Researcher: A proline sits in a short loop between hydrophobic strands of the target, a porin from Novosphingobium. How does this nanobody meet that surface?

Target: MNCLNLAAIGLHLLSIHEKPGYNDQNYGLYAQSECGFVVGGYYNSYRRPSFQIGWRAETDHLPLFFEIGGVTGYPNHLIEPYAMAGVKLGPLRVGFVPHVTGVNKTSVVHAVVQFKL

Starting binder: QWQLVESGGGLVQAGGSLRLSCTASGFTYPPLVMAWYRQTAGNEREWVAFIFRSGTAFYAKSVKGRFTISRDNAKNTVYLQMNSLKPEDTAVYYCATVGLPGGAFKGIHWGQGTPVTVSS

The two are predicted to dock like this:
Amino acid sequence: MNCLNLAAIGLHLLSIHEKPGYNDQNYGLYAQSECGFVVGGYYNSYRRPSFQIGWRAETDHLPLFFEIGGVTGYPNHLIEPYAMAGVKLGPLRVGFVPHVTGVNKTSVVHAVVQFKL
Amino acid sequence: QWQLVESGGGLVQAGGSLRLSCTASGFTYPPLVMAWYRQTAGNEREWVAFIFRSGTAFYAKSVKGRFTISRDNAKNTVYLQMNSLKPEDTAVYYCATVGLPGGAFKGIHWGQGTPVTVSS
């Protein structure tokens, strides 16, 4: 098990929110381990710093990924759950976070660029 | 209907230049990212370049310094200027984006491809 080995570094960049009024420039950094753990931070939809910890699964045969985890910095709770599914296009990952009543107020499409180490 | 239409491919001698274009239609929002990929016979599609709506661009190592990606958001068109072409650049070039009609994520959309042949 290689959860302690770093596999990639990524940049959080931009989002599109379904509803108006949210910050679309979600700059930050994250690291991904060989077993798929993700830790990072970014400037969130409410213009506050967020820290994230999660787990990302990527497929070998299809250009797809899935990620679940927890994130801080959102106004309703200290830690909010998140789930994201999306596509890989070379170093680009574009994911979709659905709107879940009681968790978030808007769906989001989010873009990151990832560099393997 | 989401459509990506590539143009500008053809035959060119090594050292020459080509400019590829790709126009996107059927999207509710300007695409967040537009990209170029290429595919040689018997291989998977490989990433060439992509550009965000902001104009920020990233390039594969094999083309950096020779290719330039740009976009015209008013026309929903992405361009790939290919200079100093080499025979190893011979491929079918595909335009790609991720779909956001009505704000909904609908996976990867590909154009039909435009063939580029670079002769020695």
């Amino acid at each position: 098990m290689n959860c302690l080995n770093l596999a990639a570094i990524g940049l959080h960049l931009l989002s599109i929110h379904e509803k108006p009024g949210y910050n679309d420039q979600n700059y930050g950094l994250y690291a991904q381990s060989e077993c798929g753990f993700v830790v990072g931070g970014y400037y969130n939809s409410y213009r506050r710093p967020s820290f994230q910890i999660g787990w990302r699964a990527e497929t070998d045969h299809l250009p797809l990924f899935f990620e679940i985890g927890g994130v801080t910095g959102y106004p309703n709770h200290l830690i909010e759950p998140y789930a994201m599914a999306g596509v890989k296009l070379g170093p680009l990952r574009v994911g979709f976070v659905p709107h879940v009543t009681g968790v978030n107020k808007t769906s989001v499409v989010h873009a990151v660029v990832q560099f393997k180490l | 209907q989401w459509q990506l239409v590539e143009s500008g491919g053809g035959l060119v001698q090594a050292g020459g230049s080509l400019r590829l274009s790709c126009t996107a239609s059927g999207f509710t929002y300007p695409p967040l990212v537009m990209a170029w990929y290429r595919q040689t016979a018997g291989n998977e599609r490989e990433w060439v370049a992509f550009i965000f709506r902001s104009g920020t661009a990233f390039y594969a190592k094999s083309v950096k310094g020779r290719f330039t990606i740009s976009r015209d958001n008013a026309k929903n068109t992405v361009y790939l200027q290919m200079n100093s072409l080499k025979p190893e650049d011979t491929a079918v070039y595909y335009c790609a984006t991720v779909g956001l009609p009505g704000g909904a994520f609908k996976g990867i959309h590909w154009g039909q491809g435009t063939p580029v042949t670079v002769s020695s």

Modeller: Binder W47 rests on that proline, target P91, while binder Y37 hydrogen-bonds to the nearby backbone and the CDR loops cover the strands. Numbering is sequential along each chain. All structures and binding effects are computed estimates, untested by experiment. Each mutant is compared with the template, the best design so far.

Researcher: Does R to S at position 53 weaken the binder's hold?

Modeller: No, the predicted hold becomes firmer. In CDR2, arginine lies against target I16, whereas serine only grazes target L14. Removing a bulky charge beside hydrophobic residues may help. This becomes the template.

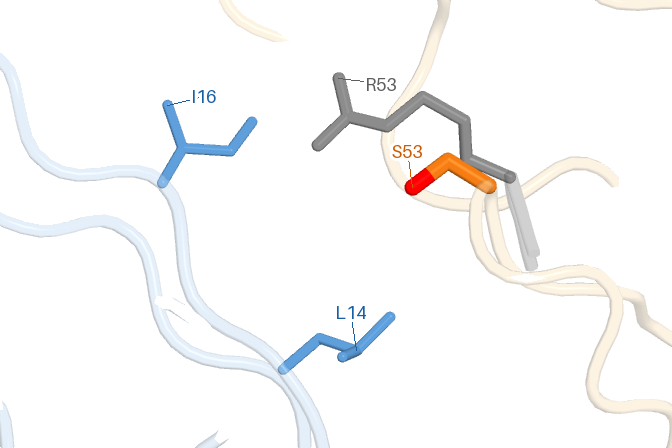
R to S at position 53, with the old side chain gray, the new one orange and target L14 and I16 blue. Each close-up shows one of several predicted models, with close polar atoms joined by dashes; the text follows the consensus of the predictions, so the two can differ.

Researcher: Does K to P at position 106 bind better or worse?

Modeller: Better, by prediction, so it is kept. The CDR3 lysine has no steady contact, but proline meets target V87 and V94. Binder F105 moves from target F96 to A85, and binder A104 picks up F96. Proline probably adds nonpolar surface while shaping the loop.

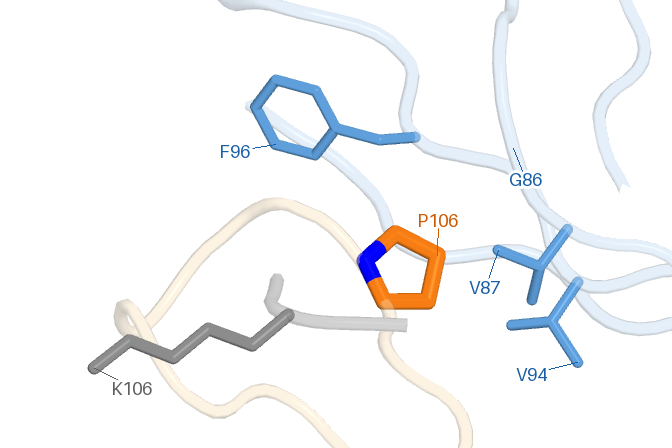
K to P at position 106, old binder overlaid on the new pose, near target V87, V94 and F96.

Researcher: Does T to I at position 56 tighten or loosen the complex?

Modeller: Neither; modelled binding is about the same. This CDR2 position gains a contact with target Y27, while binder L32 loses target V94, perhaps offsetting it. Threonine stays.

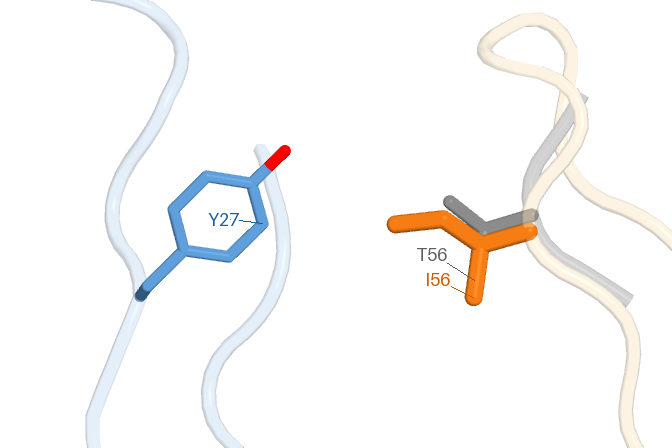
T to I at position 56, near target Y27.

Researcher: What happens with F to E at position 58?

Modeller: Predicted binding deteriorates sharply. The CDR2 ring covers target L11, L13 and V113, where a charge would presumably be costly to bury. The mutant cannot be placed reliably, so its contacts are unknown.

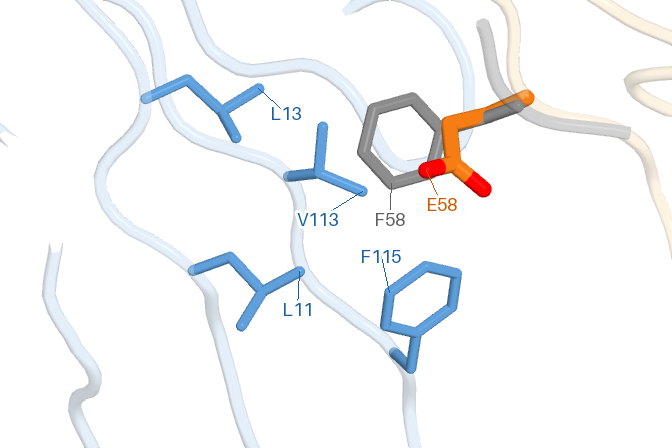
F to E at position 58, near target L11, L13, V113 and F115.

Researcher: Does L to W at position 32 reduce the hold?

Modeller: No, the computed hold strengthens, and tryptophan joins the template. This CDR1 position keeps target L14 and trades I16 and V94 for L92 and A111, so the broad ring may fit the strands better. Binder E44 also gains a hydrogen bond to target H61.

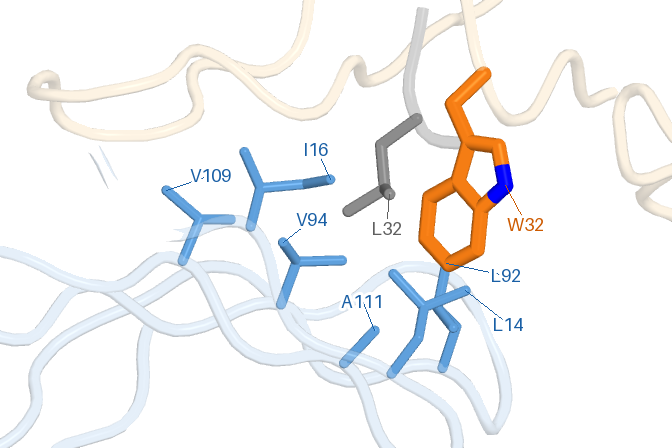
L to W at position 32, near target L14, I16, L92 and A111.

Researcher: Is binding better or worse with F to I at position 58 plus P to V at position 106?

Modeller: Far worse in the model, and the pose shifts. Phenylalanine lies on target V113 and F115, while isoleucine only brushes L13 and V113. Valine keeps target V94 but loses F96. Neither mutation can be blamed alone.

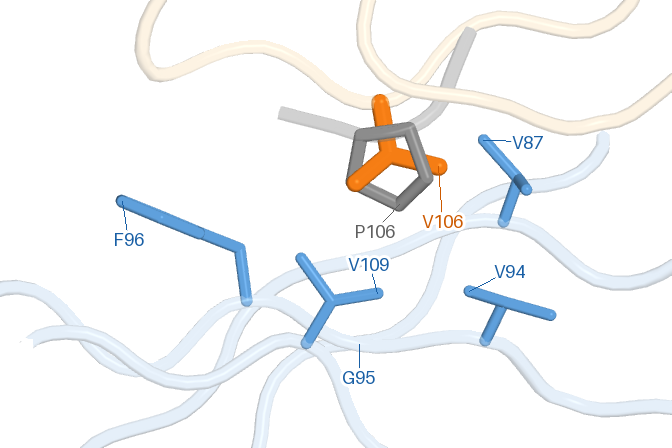
P to V at position 106, near target V87, V94 and F96.

Researcher: Does G to S at position 99 tighten or loosen the complex?

Modeller: It loosens the modelled complex. Either CDR3 residue just skims target V94, and the contacts offer no clear explanation. The loop may need glycine's backbone freedom.

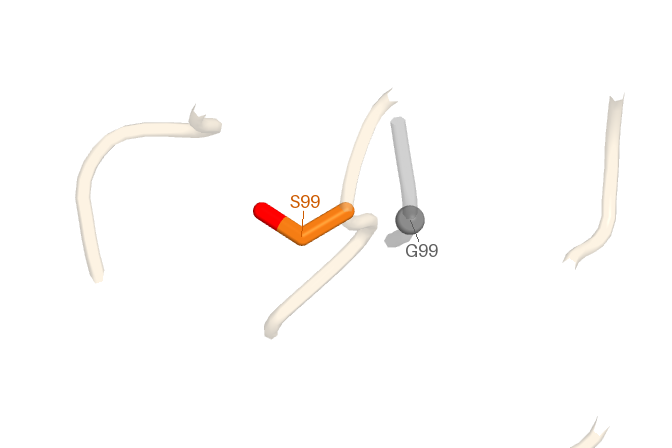
G to S at position 99, with no target residue close enough to draw.

Researcher: What does V to I at position 98 do?

Modeller: Binding is expected to stay level, so valine remains. This CDR3 position keeps target V94 and adds L89, but binder V33 and A35 lose that same leucine, possibly cancelling the gain.

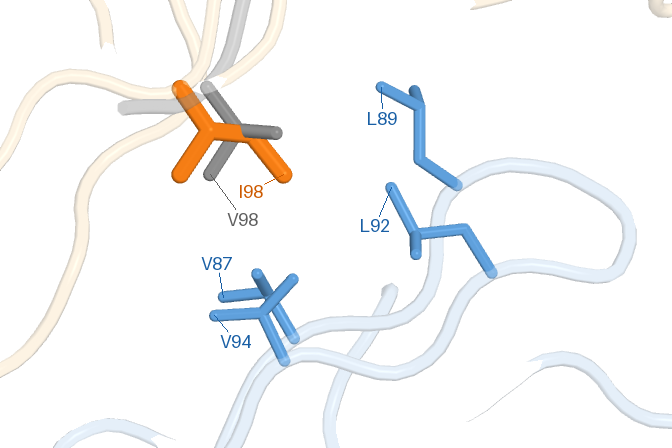
V to I at position 98, near target L89 and V94.

Researcher: Do G to D at position 103 and A to L at position 104 together weaken the hold?

Modeller: Yes, the predicted hold is reduced. The small CDR3 residues lightly touch target F96 and its surroundings, and neither replacement makes a lasting contact. Either charge or bulk could be responsible.

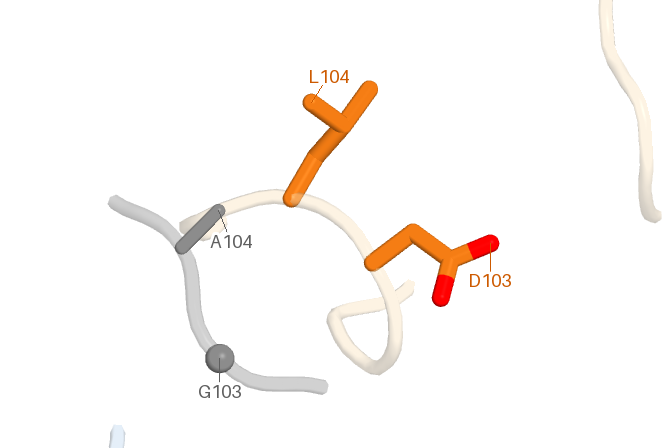
G to D at position 103 and A to L at position 104, old binder overlaid on the new pose.

Researcher: Does V to L at position 98 bind better or worse?

Modeller: Far worse, by prediction. Leucine still meets target V94, but binder E44 loses its bond to target H61, and binder P101 leaves target V109. Since isoleucine is tolerated, branching next to the backbone may matter here.

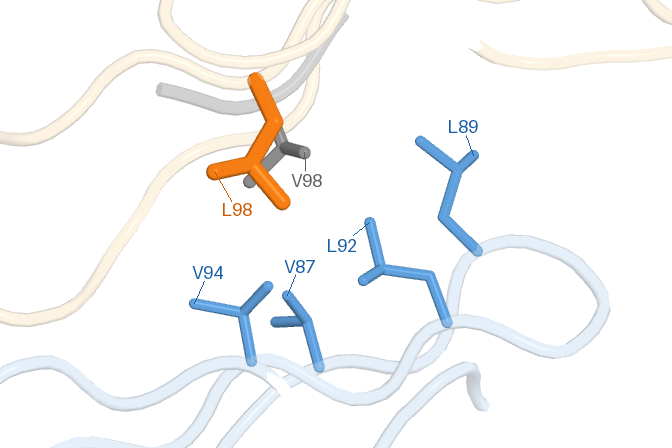
V to L at position 98, near target L89 and V94.

Researcher: Does F to Y at position 52, with G to K at position 103, tighten or loosen the complex?

Modeller: The pair greatly loosens the modelled complex. The CDR2 phenylalanine sits on target L13 and L92, whereas tyrosine finds no stable partner, perhaps because its hydroxyl suits that greasy patch poorly. Lysine leans on target E18, which glycine only grazes. Their effects cannot be separated.

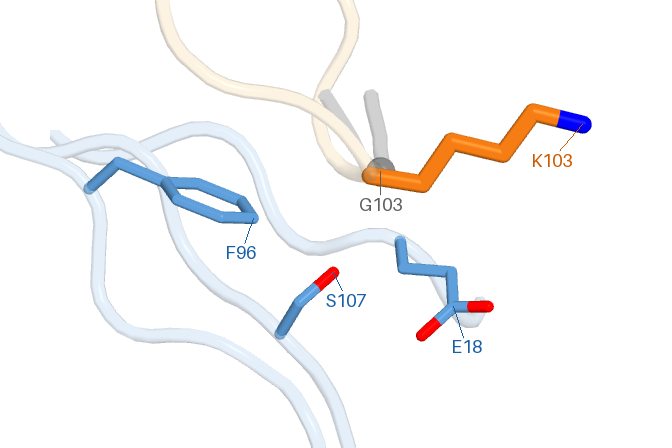
G to K at position 103, near target E18, F96 and S107.

Researcher: What happens with V to P at position 98 and A to G at position 104?

Modeller: Computed binding falls steeply. Proline keeps target V94 and adds L89, while glycine loses alanine's light touch on target F96 and V109. Both alter backbone flexibility, so either might distort CDR3.

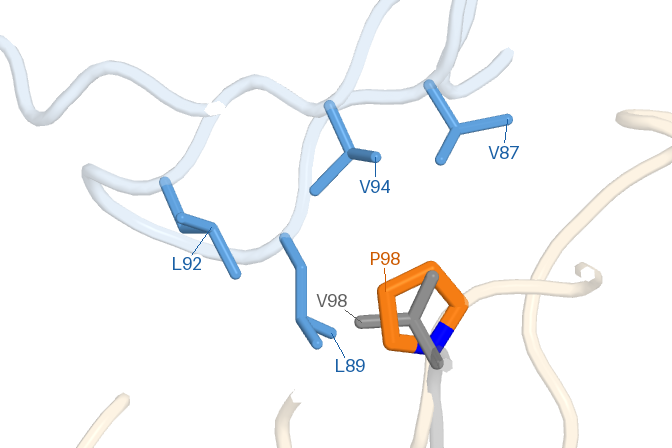
V to P at position 98, near target L89 and V94.

Researcher: Does A to P at position 104 reduce the hold?

Modeller: Yes, the predicted hold is much weaker, although proline sits more fully on target F96. Binder W32 leaves target L92, and binder V33 and A35 leave target L89. A local gain may come at the expense of the wider fit.

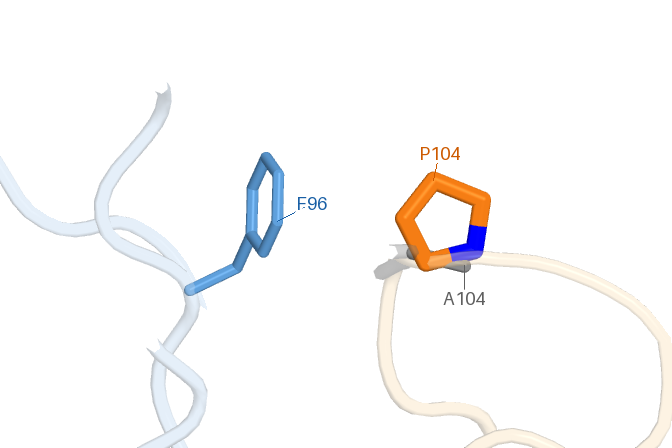
A to P at position 104, near target F96.

Researcher: Is binding better or worse with F to M at position 50 plus F to I at position 58?

Modeller: Better in the model, and both CDR2 mutations enter the template. Methionine keeps target P91 and L92 and adds L89. Isoleucine keeps target F115 and trades V113 for P91. Flexible methionine may let the pair settle around the target's proline, but neither earns the credit alone.

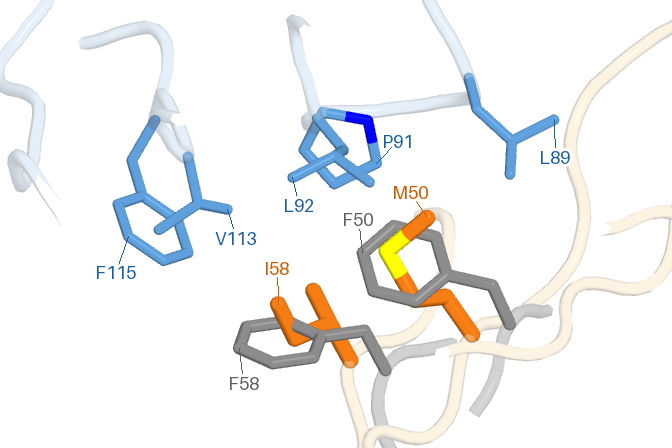
F to M at position 50 and F to I at position 58, near target L89, P91, L92 and F115.

Researcher: Does I to L at position 58, with P to A at position 106, tighten or loosen the complex?

Modeller: The modelled complex becomes far looser. Leucine retains target F115 but loses P91, and alanine gives up target V87 and V94. Either loss of nonpolar contact could explain it.

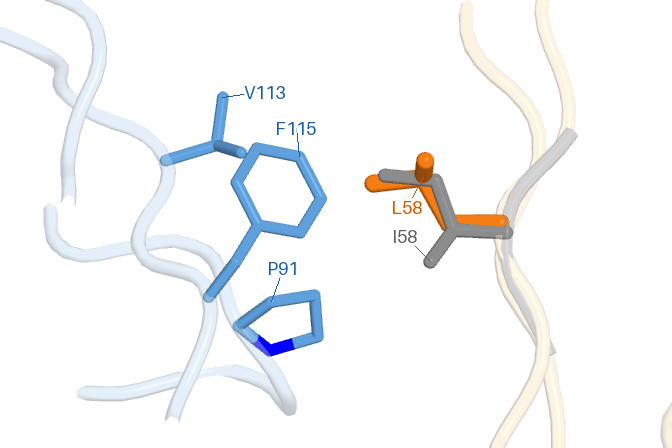
I to L at position 58, near target P91, V113 and F115.

Researcher: What do G to P at position 102 and I to P at position 108 do together?

Modeller: Predicted binding drops heavily, with no reliable placement of the mutant. In the template, the glycine backbone hydrogen-bonds to target S107, and isoleucine covers target P63 and V87. These prolines may bend CDR3 out of shape.

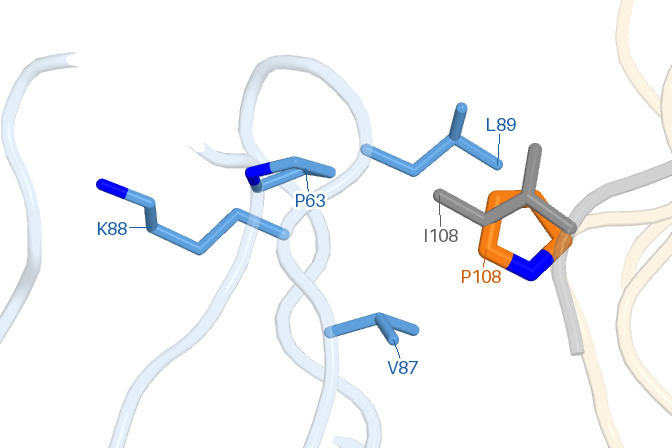
I to P at position 108, near target P63, V87 and L89.

Researcher: Which design comes out best?

Modeller: The one carrying W32, M50, S53, I58 and P106, which is predicted to bind far better than the start.

Final binder: QWQLVESGGGLVQAGGSLRLSCTASGFTYPPWVMAWYRQTAGNEREWVAMIFSSGTAIYAKSVKGRFTISRDNAKNTVYLQMNSLKPEDTAVYYCATVGLPGGAFPGIHWGQGTPVTVSS

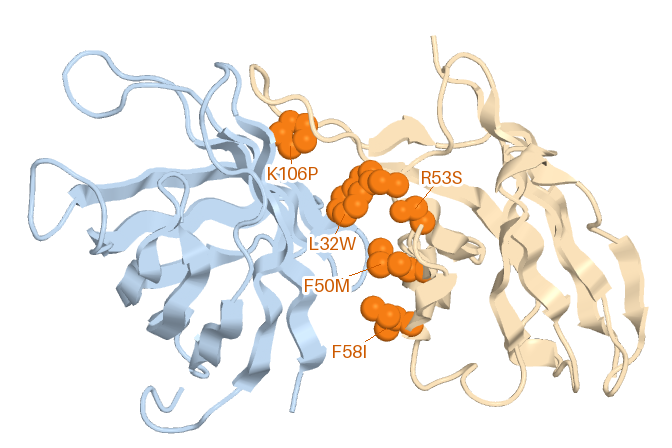
The final complex, with the target pale blue, the binder pale orange and the mutated side chains as orange spheres.

Researcher: So what does this target want from a binder?

Modeller: The predictions favor well-fitted nonpolar side chains. On the binder, that means aromatic W32 and F52 over the strands, M50 and I58 together beside W47 around target P91, valine or isoleucine at 98, and P106 against target V87 and V94, supported by binder F105 and I108. Binder Y37, E44 and the G102 backbone supply hydrogen bonds. Small residues are favored at 53, 99 and 104.

They disfavor glutamate at 58, leucine at 98, serine at 99 and proline at 104. Replacing binder F52, G102, G103, P106 or I108 also looks risky, though that evidence comes only from paired mutations. An added contact seems worthwhile only when the surrounding fit holds up.